A binder at this site on an IraD/Gp25-like domain-containing protein from Pseudomonadota had to reconcile two kinds of surface: a helical region mixing hydrophobic and charged side chains, and a strand offering backbone hydrogen bonds. The binder was a nanobody, numbered here sequentially rather than by an antibody scheme. All structures and outcomes were computed predictions, untested by experiment.

Target sequence: MIGLDRRTGESISGLDHLRQSIEDILTTPLGSRRMRPEYGSKLRRYVDMPVNEGWKSAVQAEVARSLGRWEPRLRLERVVVTSVLDGQIGMTLTGEYLGSSAVMEVTA

Starting nanobody: QLQLVESGGGLVQAGGSMRLSCAASGSISNYVMGWHRQAPGKQRELVAAIYKGLKIYDDSVKGRFTISRDNTKNTVYLQMNSLKVEDTAVYYCARLSSDDLTVLYWGQGTQVTVSS

A model of the two together, with the target as the first chain:
Amino acid sequence: MIGLDRRTGESISGLDHLRQSIEDILTTPLGSRRMRPEYGSKLRRYVDMPVNEGWKSAVQAEVARSLGRWEPRLRLERVVVTSVLDGQIGMTLTGEYLGSSAVMEVTA
Amino acid sequence: QLQLVESGGGLVQAGGSMRLSCAASGSISNYVMGWHRQAPGKQRELVAAIYKGLKIYDDSVKGRFTISRDNTKNTVYLQMNSLKVEDTAVYYCARLSSDDLTVLYWGQGTQVTVSS
């Protein structure tokens, strides 16, 4: 049974919504939302920088900061950078969602 | 009607590995697929689920079990490593609701027994 409010005519998927939210946060540059300029992340600033251990730490910290602020349903535990290709950063995110361990592959 | 058929279960020694397979009668690429298990005297519990690039694991199996799928074969896999006696259960393939992970379709189940 769907327990969602049907007055609006829309059904919001839990996993679809989580996935979309994470991708949106990580790919939205800070300041790009007029009504919410603090929304998003600084990840776009890192795509053209040299990849080294300091860079990886900075990327991991920014992912943790942005998701911690804007996606509280995921309790993020670990970020592993898996690729840097074509101006995008591939990552594996590990955390807790609804009491279970969640692993999500994202590109930002 | 969607049908889910599990295979790969059996007897394995503690510390060993086993891979379960679940063949679906139709496309799985746009659906949440997963595995539940039921140990003797316990309720069925979610073990793992996969949806596109997202994987969910119960805390008791994270780091030891890996869910994967092959959409061209309509098959879901559960690779089980570092098996423990506590992993002994009937394992069920399932298609789940993406909204709340409730089970929409169950497979028939396959027995996994881990001996010490």

Initially, the binder's CDR2 residues G53, K55 and Y57 paired through their backbones with target E105, V103 and S101. Binder V32, Y51, L54 and L101 gathered around target L15. Each design was made from, and compared with, the best so far, called the reference.

## Design 1: I56→L

The CDR2 edit I56→L was superior by the score and was carried forward. Isoleucine had rested against target A102; leucine kept that contact and also reached L15. Moving the branch farther from the backbone probably let the same hydrophobic volume bridge strand and helix.

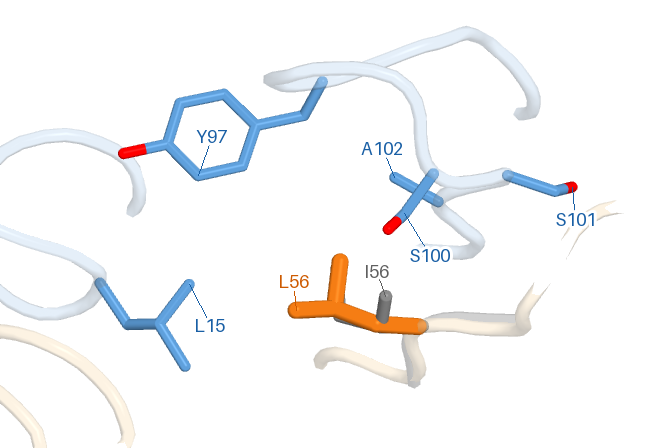
I56→L near target L15 and A102, with the old side chain gray, the new one orange and target residues blue. Dashes in these pictures mark polar contacts in a single prediction; the description keeps to bonds found in a majority of the models.

## Design 2: L54→W and Y57→M

Together, L54→W and Y57→M in CDR2 proved inferior to the reference. Binder L54 had lain against target L15 and M104, while Y57 made a backbone hydrogen bond with S101. The variant could not be placed reliably. Tryptophan may have been too bulky, but neither edit was isolated.

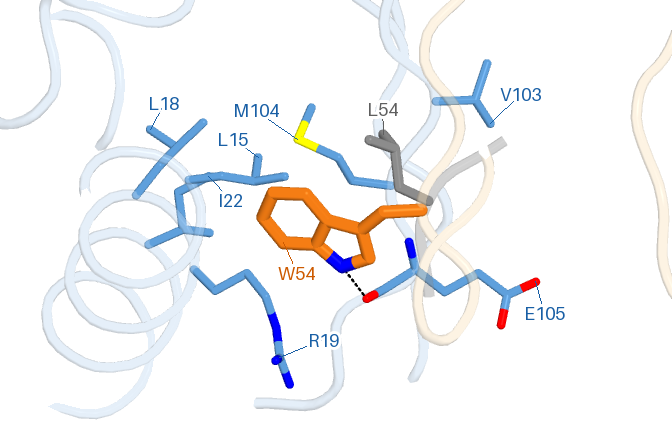
L54→W among target L15, R19 and M104.

## Design 3: K52→D

Reversing a CDR2 charge with K52→D left the score essentially unchanged, and lysine stayed. Aspartate replaced a like-charge approach to target R19 with a salt bridge and a hydrogen bond involving backbone. Binder L54 and L56 gained packing, but Y51 lost its hydrogen bond to target D16, so gains and losses may have cancelled.

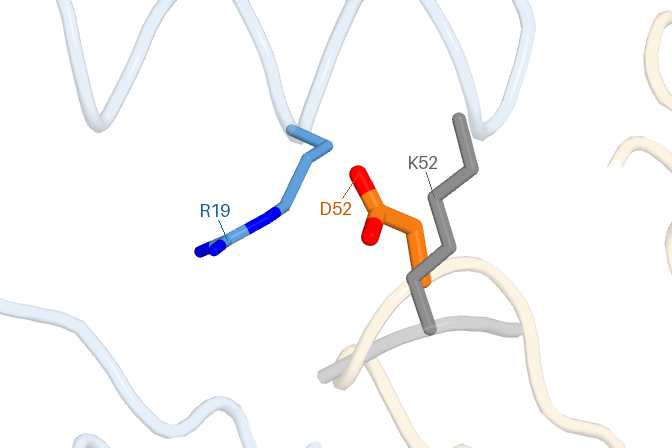
K52→D beside target R19.

## Design 4: L56→S

By the score, L56→S was far inferior. Leucine had spanned target L15 and A102, and no dependable binding geometry emerged without it. Small, polar serine presumably could not cover that nonpolar surface.

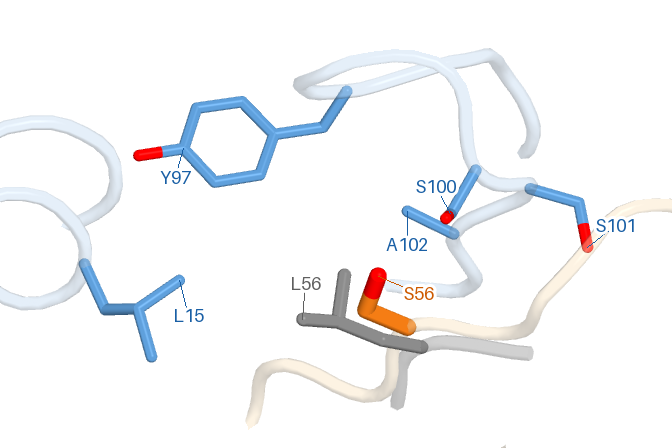
L56→S near target L15, Y97 and A102.

## Design 5: Y57→R

Y57→R gave an inferior design. The backbone hydrogen bond to target S101 survived, but binder framework residue K62 no longer leaned on that serine. Tyrosine may have organized this end of the interface better than flexible arginine.

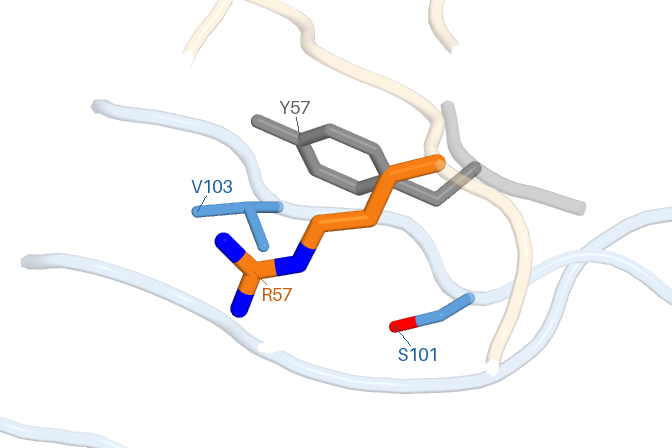
Y57→R beside target S101 and V103.

## Design 6: L56→H

With L56→H, the design was far inferior to the reference. Its placement was uncertain, leaving histidine's contacts unknown. A flat, polar ring was probably a poor substitute for leucine against target L15 and A102, even though it offered more bulk than serine.

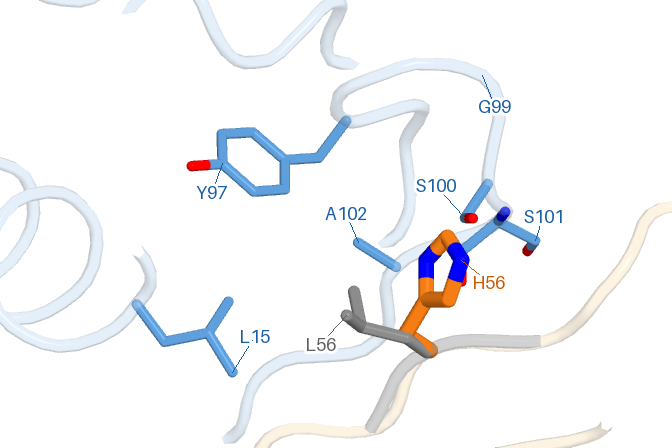
L56→H, overlaid on the reference pose, near target L15, Y97 and A102.

## Design 7: V32→W

In CDR1, V32→W was inferior by the score. Valine had belonged to the cluster around target L15, and the variant had no trustworthy pose. The large indole may have crowded a space suited to a compact side chain.

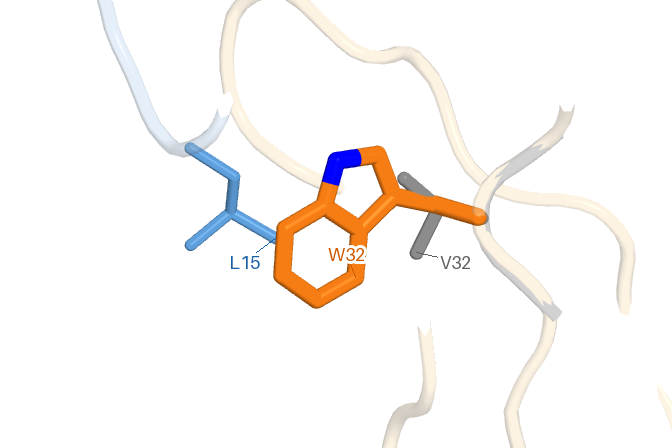
V32→W, overlaid on the reference pose, beside target L15.

## Design 8: G53→A and S98→L

Combining G53→A in CDR2 with S98→L in CDR3 scored about level with the reference, and neither was kept. Alanine preserved the backbone pairing with target E105. Leucine only grazed target S13 through D16, without serine's backbone bond to L15. The added hydrocarbon apparently found little to pack against.

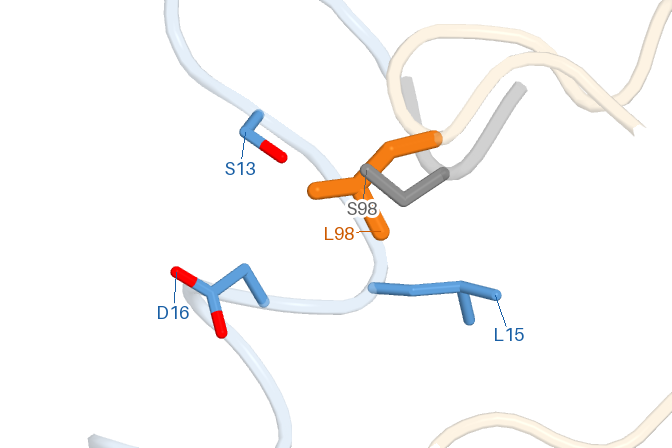
S98→L near target S13, L15 and D16.

## Design 9: G53→N and D99→Y

The pair G53→N and D99→Y was far superior by the score, and both entered the reference. Asparagine retained the backbone pairing with target E105, added another bond to that backbone, and lay against M104 and E105. It also hydrogen-bonded to target R19 and E23, as suits an amide that can both accept and donate.

In CDR3, tyrosine exchanged aspartate's hydrogen bond to target S13 for packing against it. The asparagine network was the more conspicuous change, but this comparison could not divide the credit.

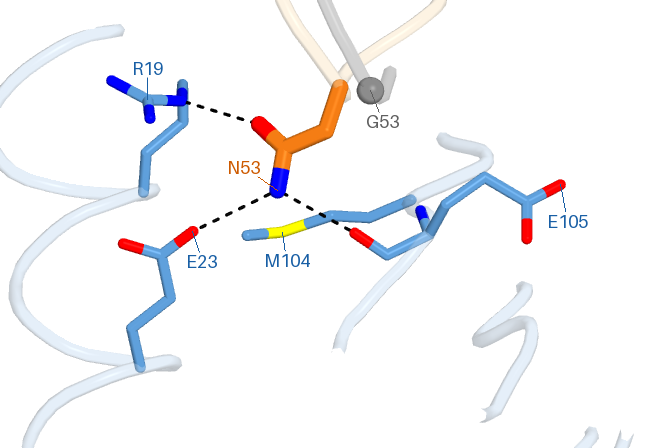
G53→N among target R19, E23, M104 and E105.

## Design 10: L54→G and S98→F

A far inferior score followed L54→G with S98→F. Binder L54 had touched target L15, R19 and M104, whereas S98 by now only brushed S13 through D16. No reliable complex was predicted. Removing leucine plausibly left a cavity, although phenylalanine could also have interfered.

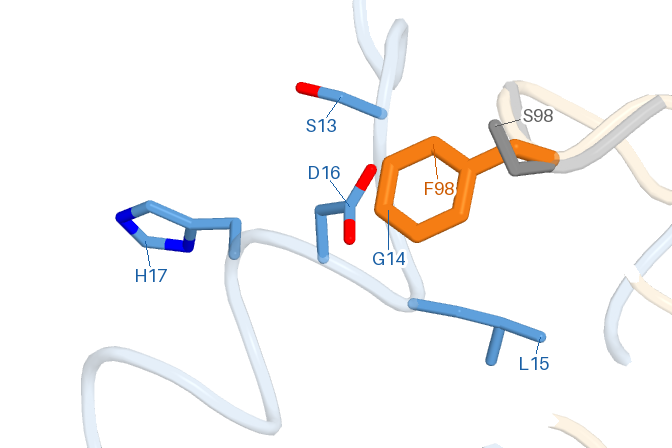
S98→F, overlaid on the reference pose, near target S13 through H17.

## Design 11: L56→R and Y99→Q

L56→R together with Y99→Q was far inferior to the reference. The old side chains had covered target L15 and A102, and S13, respectively; the new ones could not be positioned with confidence. A charge in the nonpolar site at binder position 56 would fit the losses seen with serine and histidine, though glutamine's share remained unknown.

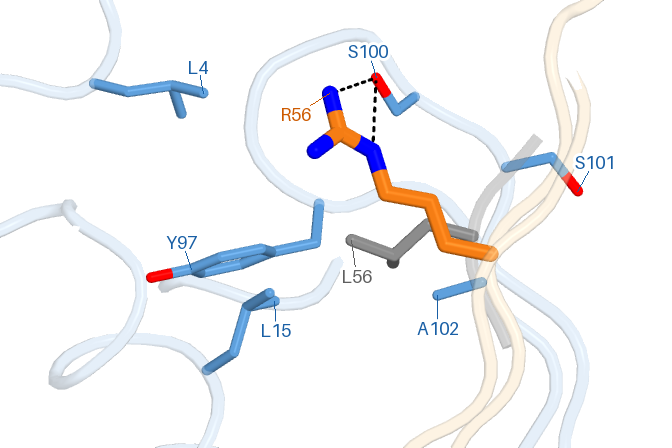
L56→R near target L15, Y97 and A102.

## Design 12: N53→E

N53→E made no appreciable difference to the score, so asparagine remained. Glutamate kept the backbone pairing and packing along the target strand and formed a salt bridge with R19. It also lost asparagine's other hydrogen bonds and approached the negative target E23, which probably offset the attraction.

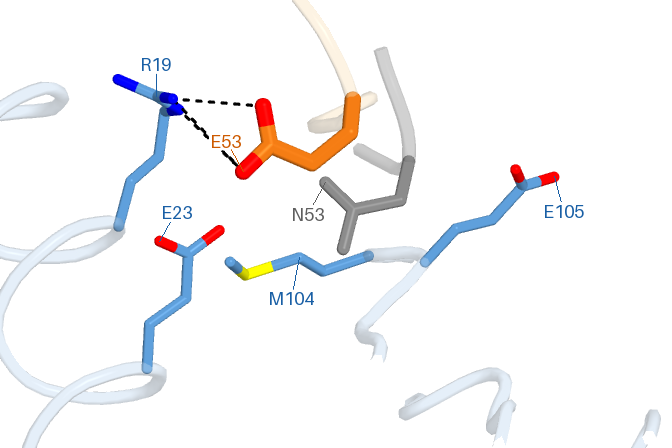
N53→E among target R19, E23, M104 and E105.

## Design 13: Y99→F

The design with Y99→F was comparable to the reference and was not adopted. Tyrosine had rested on target S13, while phenylalanine made glancing contacts with L4, E10, S13 and G14. The hydroxyl therefore seemed dispensable.

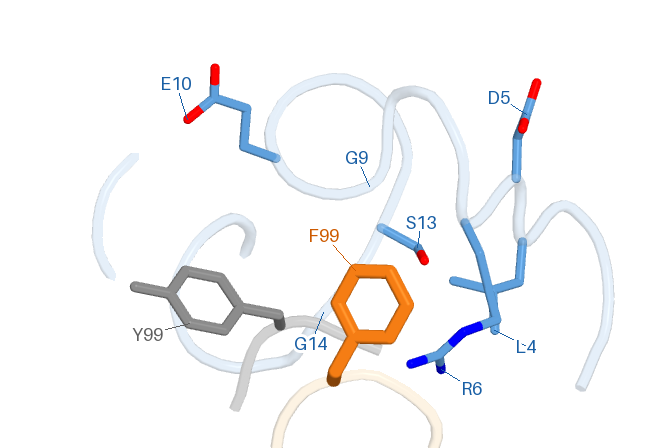
Y99→F near target L4, E10, S13 and G14.

## Design 14: S98→Q

S98→Q produced a superior design, which became the reference. Where serine had only skimmed the target, glutamine restored the backbone pairing with L15 and added hydrogen bonds to the backbones of L15 and D16. Its longer reach probably brought the amide to the start of the helix, where backbone NH groups often lack partners.

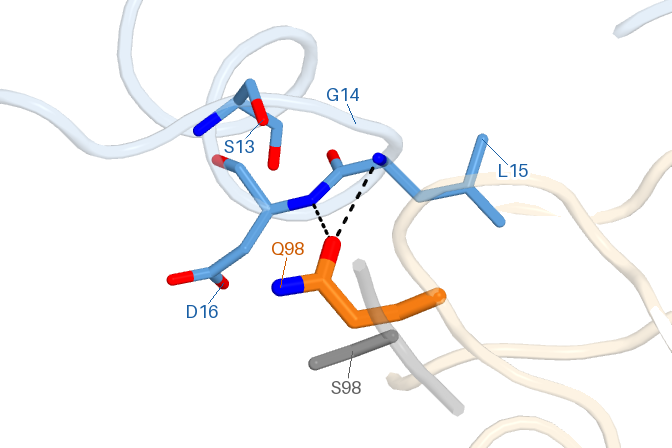
S98→Q beside target S13, G14, L15 and D16.

## Design 15: N53→S

The score ranked N53→S as inferior. Serine still bonded to the backbone of target E105, but the hydrogen bonds to R19 and E23 and the contact with M104 disappeared. Binder L54 also lost touch with R19. Serine seemed too short to link strand and helix.

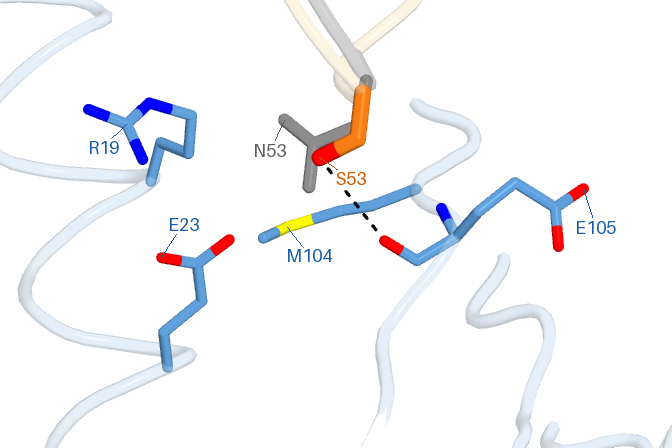
N53→S among target R19, E23, M104 and E105.

## Design 16: K52→Y and D100→V

Introducing K52→Y with D100→V left the design inferior by the score. Tyrosine stayed against target R19 without lysine's like charge, and in CDR3 valine lightly touched S13, where aspartate had lacked a steady partner. These contacts did not explain the decline.

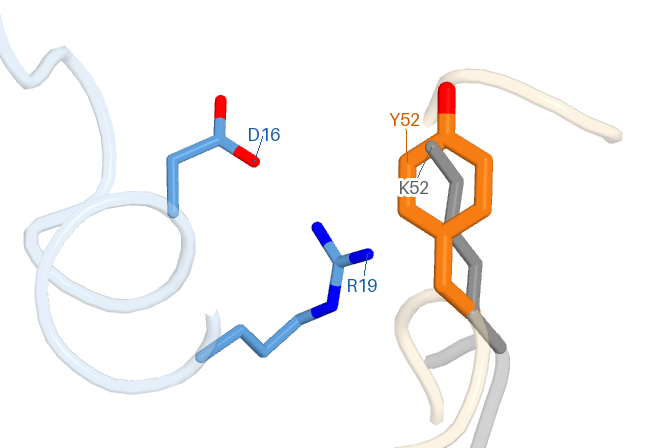
K52→Y near target D16 and R19.

## What the site favored

The best design overall was design 14, carrying G53→N, I56→L, S98→Q and D99→Y. It was far superior to the start by the score, and its interface was predicted with confidence.

Final nanobody: QLQLVESGGGLVQAGGSMRLSCAASGSISNYVMGWHRQAPGKQRELVAAIYKNLKLYDDSVKGRFTISRDNTKNTVYLQMNSLKVEDTAVYYCARLSQYDLTVLYWGQGTQVTVSS

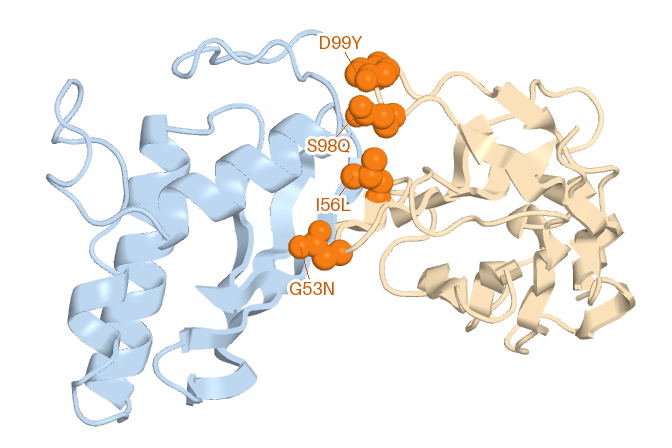
The whole final complex, with the target pale blue, the binder pale orange and side chains that differ from the start as orange spheres.

The predictions favored a CDR2 backbone paired with the target strand through binder positions 53, 55 and 57, beside a hydrophobic enclosure of target L15 built from binder V32, Y51, L54, L56 and L101. Leucine suited position 56 best of those tried, and tyrosine was preferred to arginine at 57. Around this core, they favored polar side chains with sufficient reach: asparagine or glutamate at 53, facing target R19, and glutamine at 98, facing the backbone of target L15 and D16. Tyrosine and phenylalanine served about equally at 99.

The predictions argued against polar or charged residues at binder position 56, tryptophan at 32 and serine at 53. Glycine and tryptophan at 54 were also suspect, though seen only in paired edits. New salt bridges to target R19 brought no net predicted gain when existing hydrogen bonds were lost in exchange.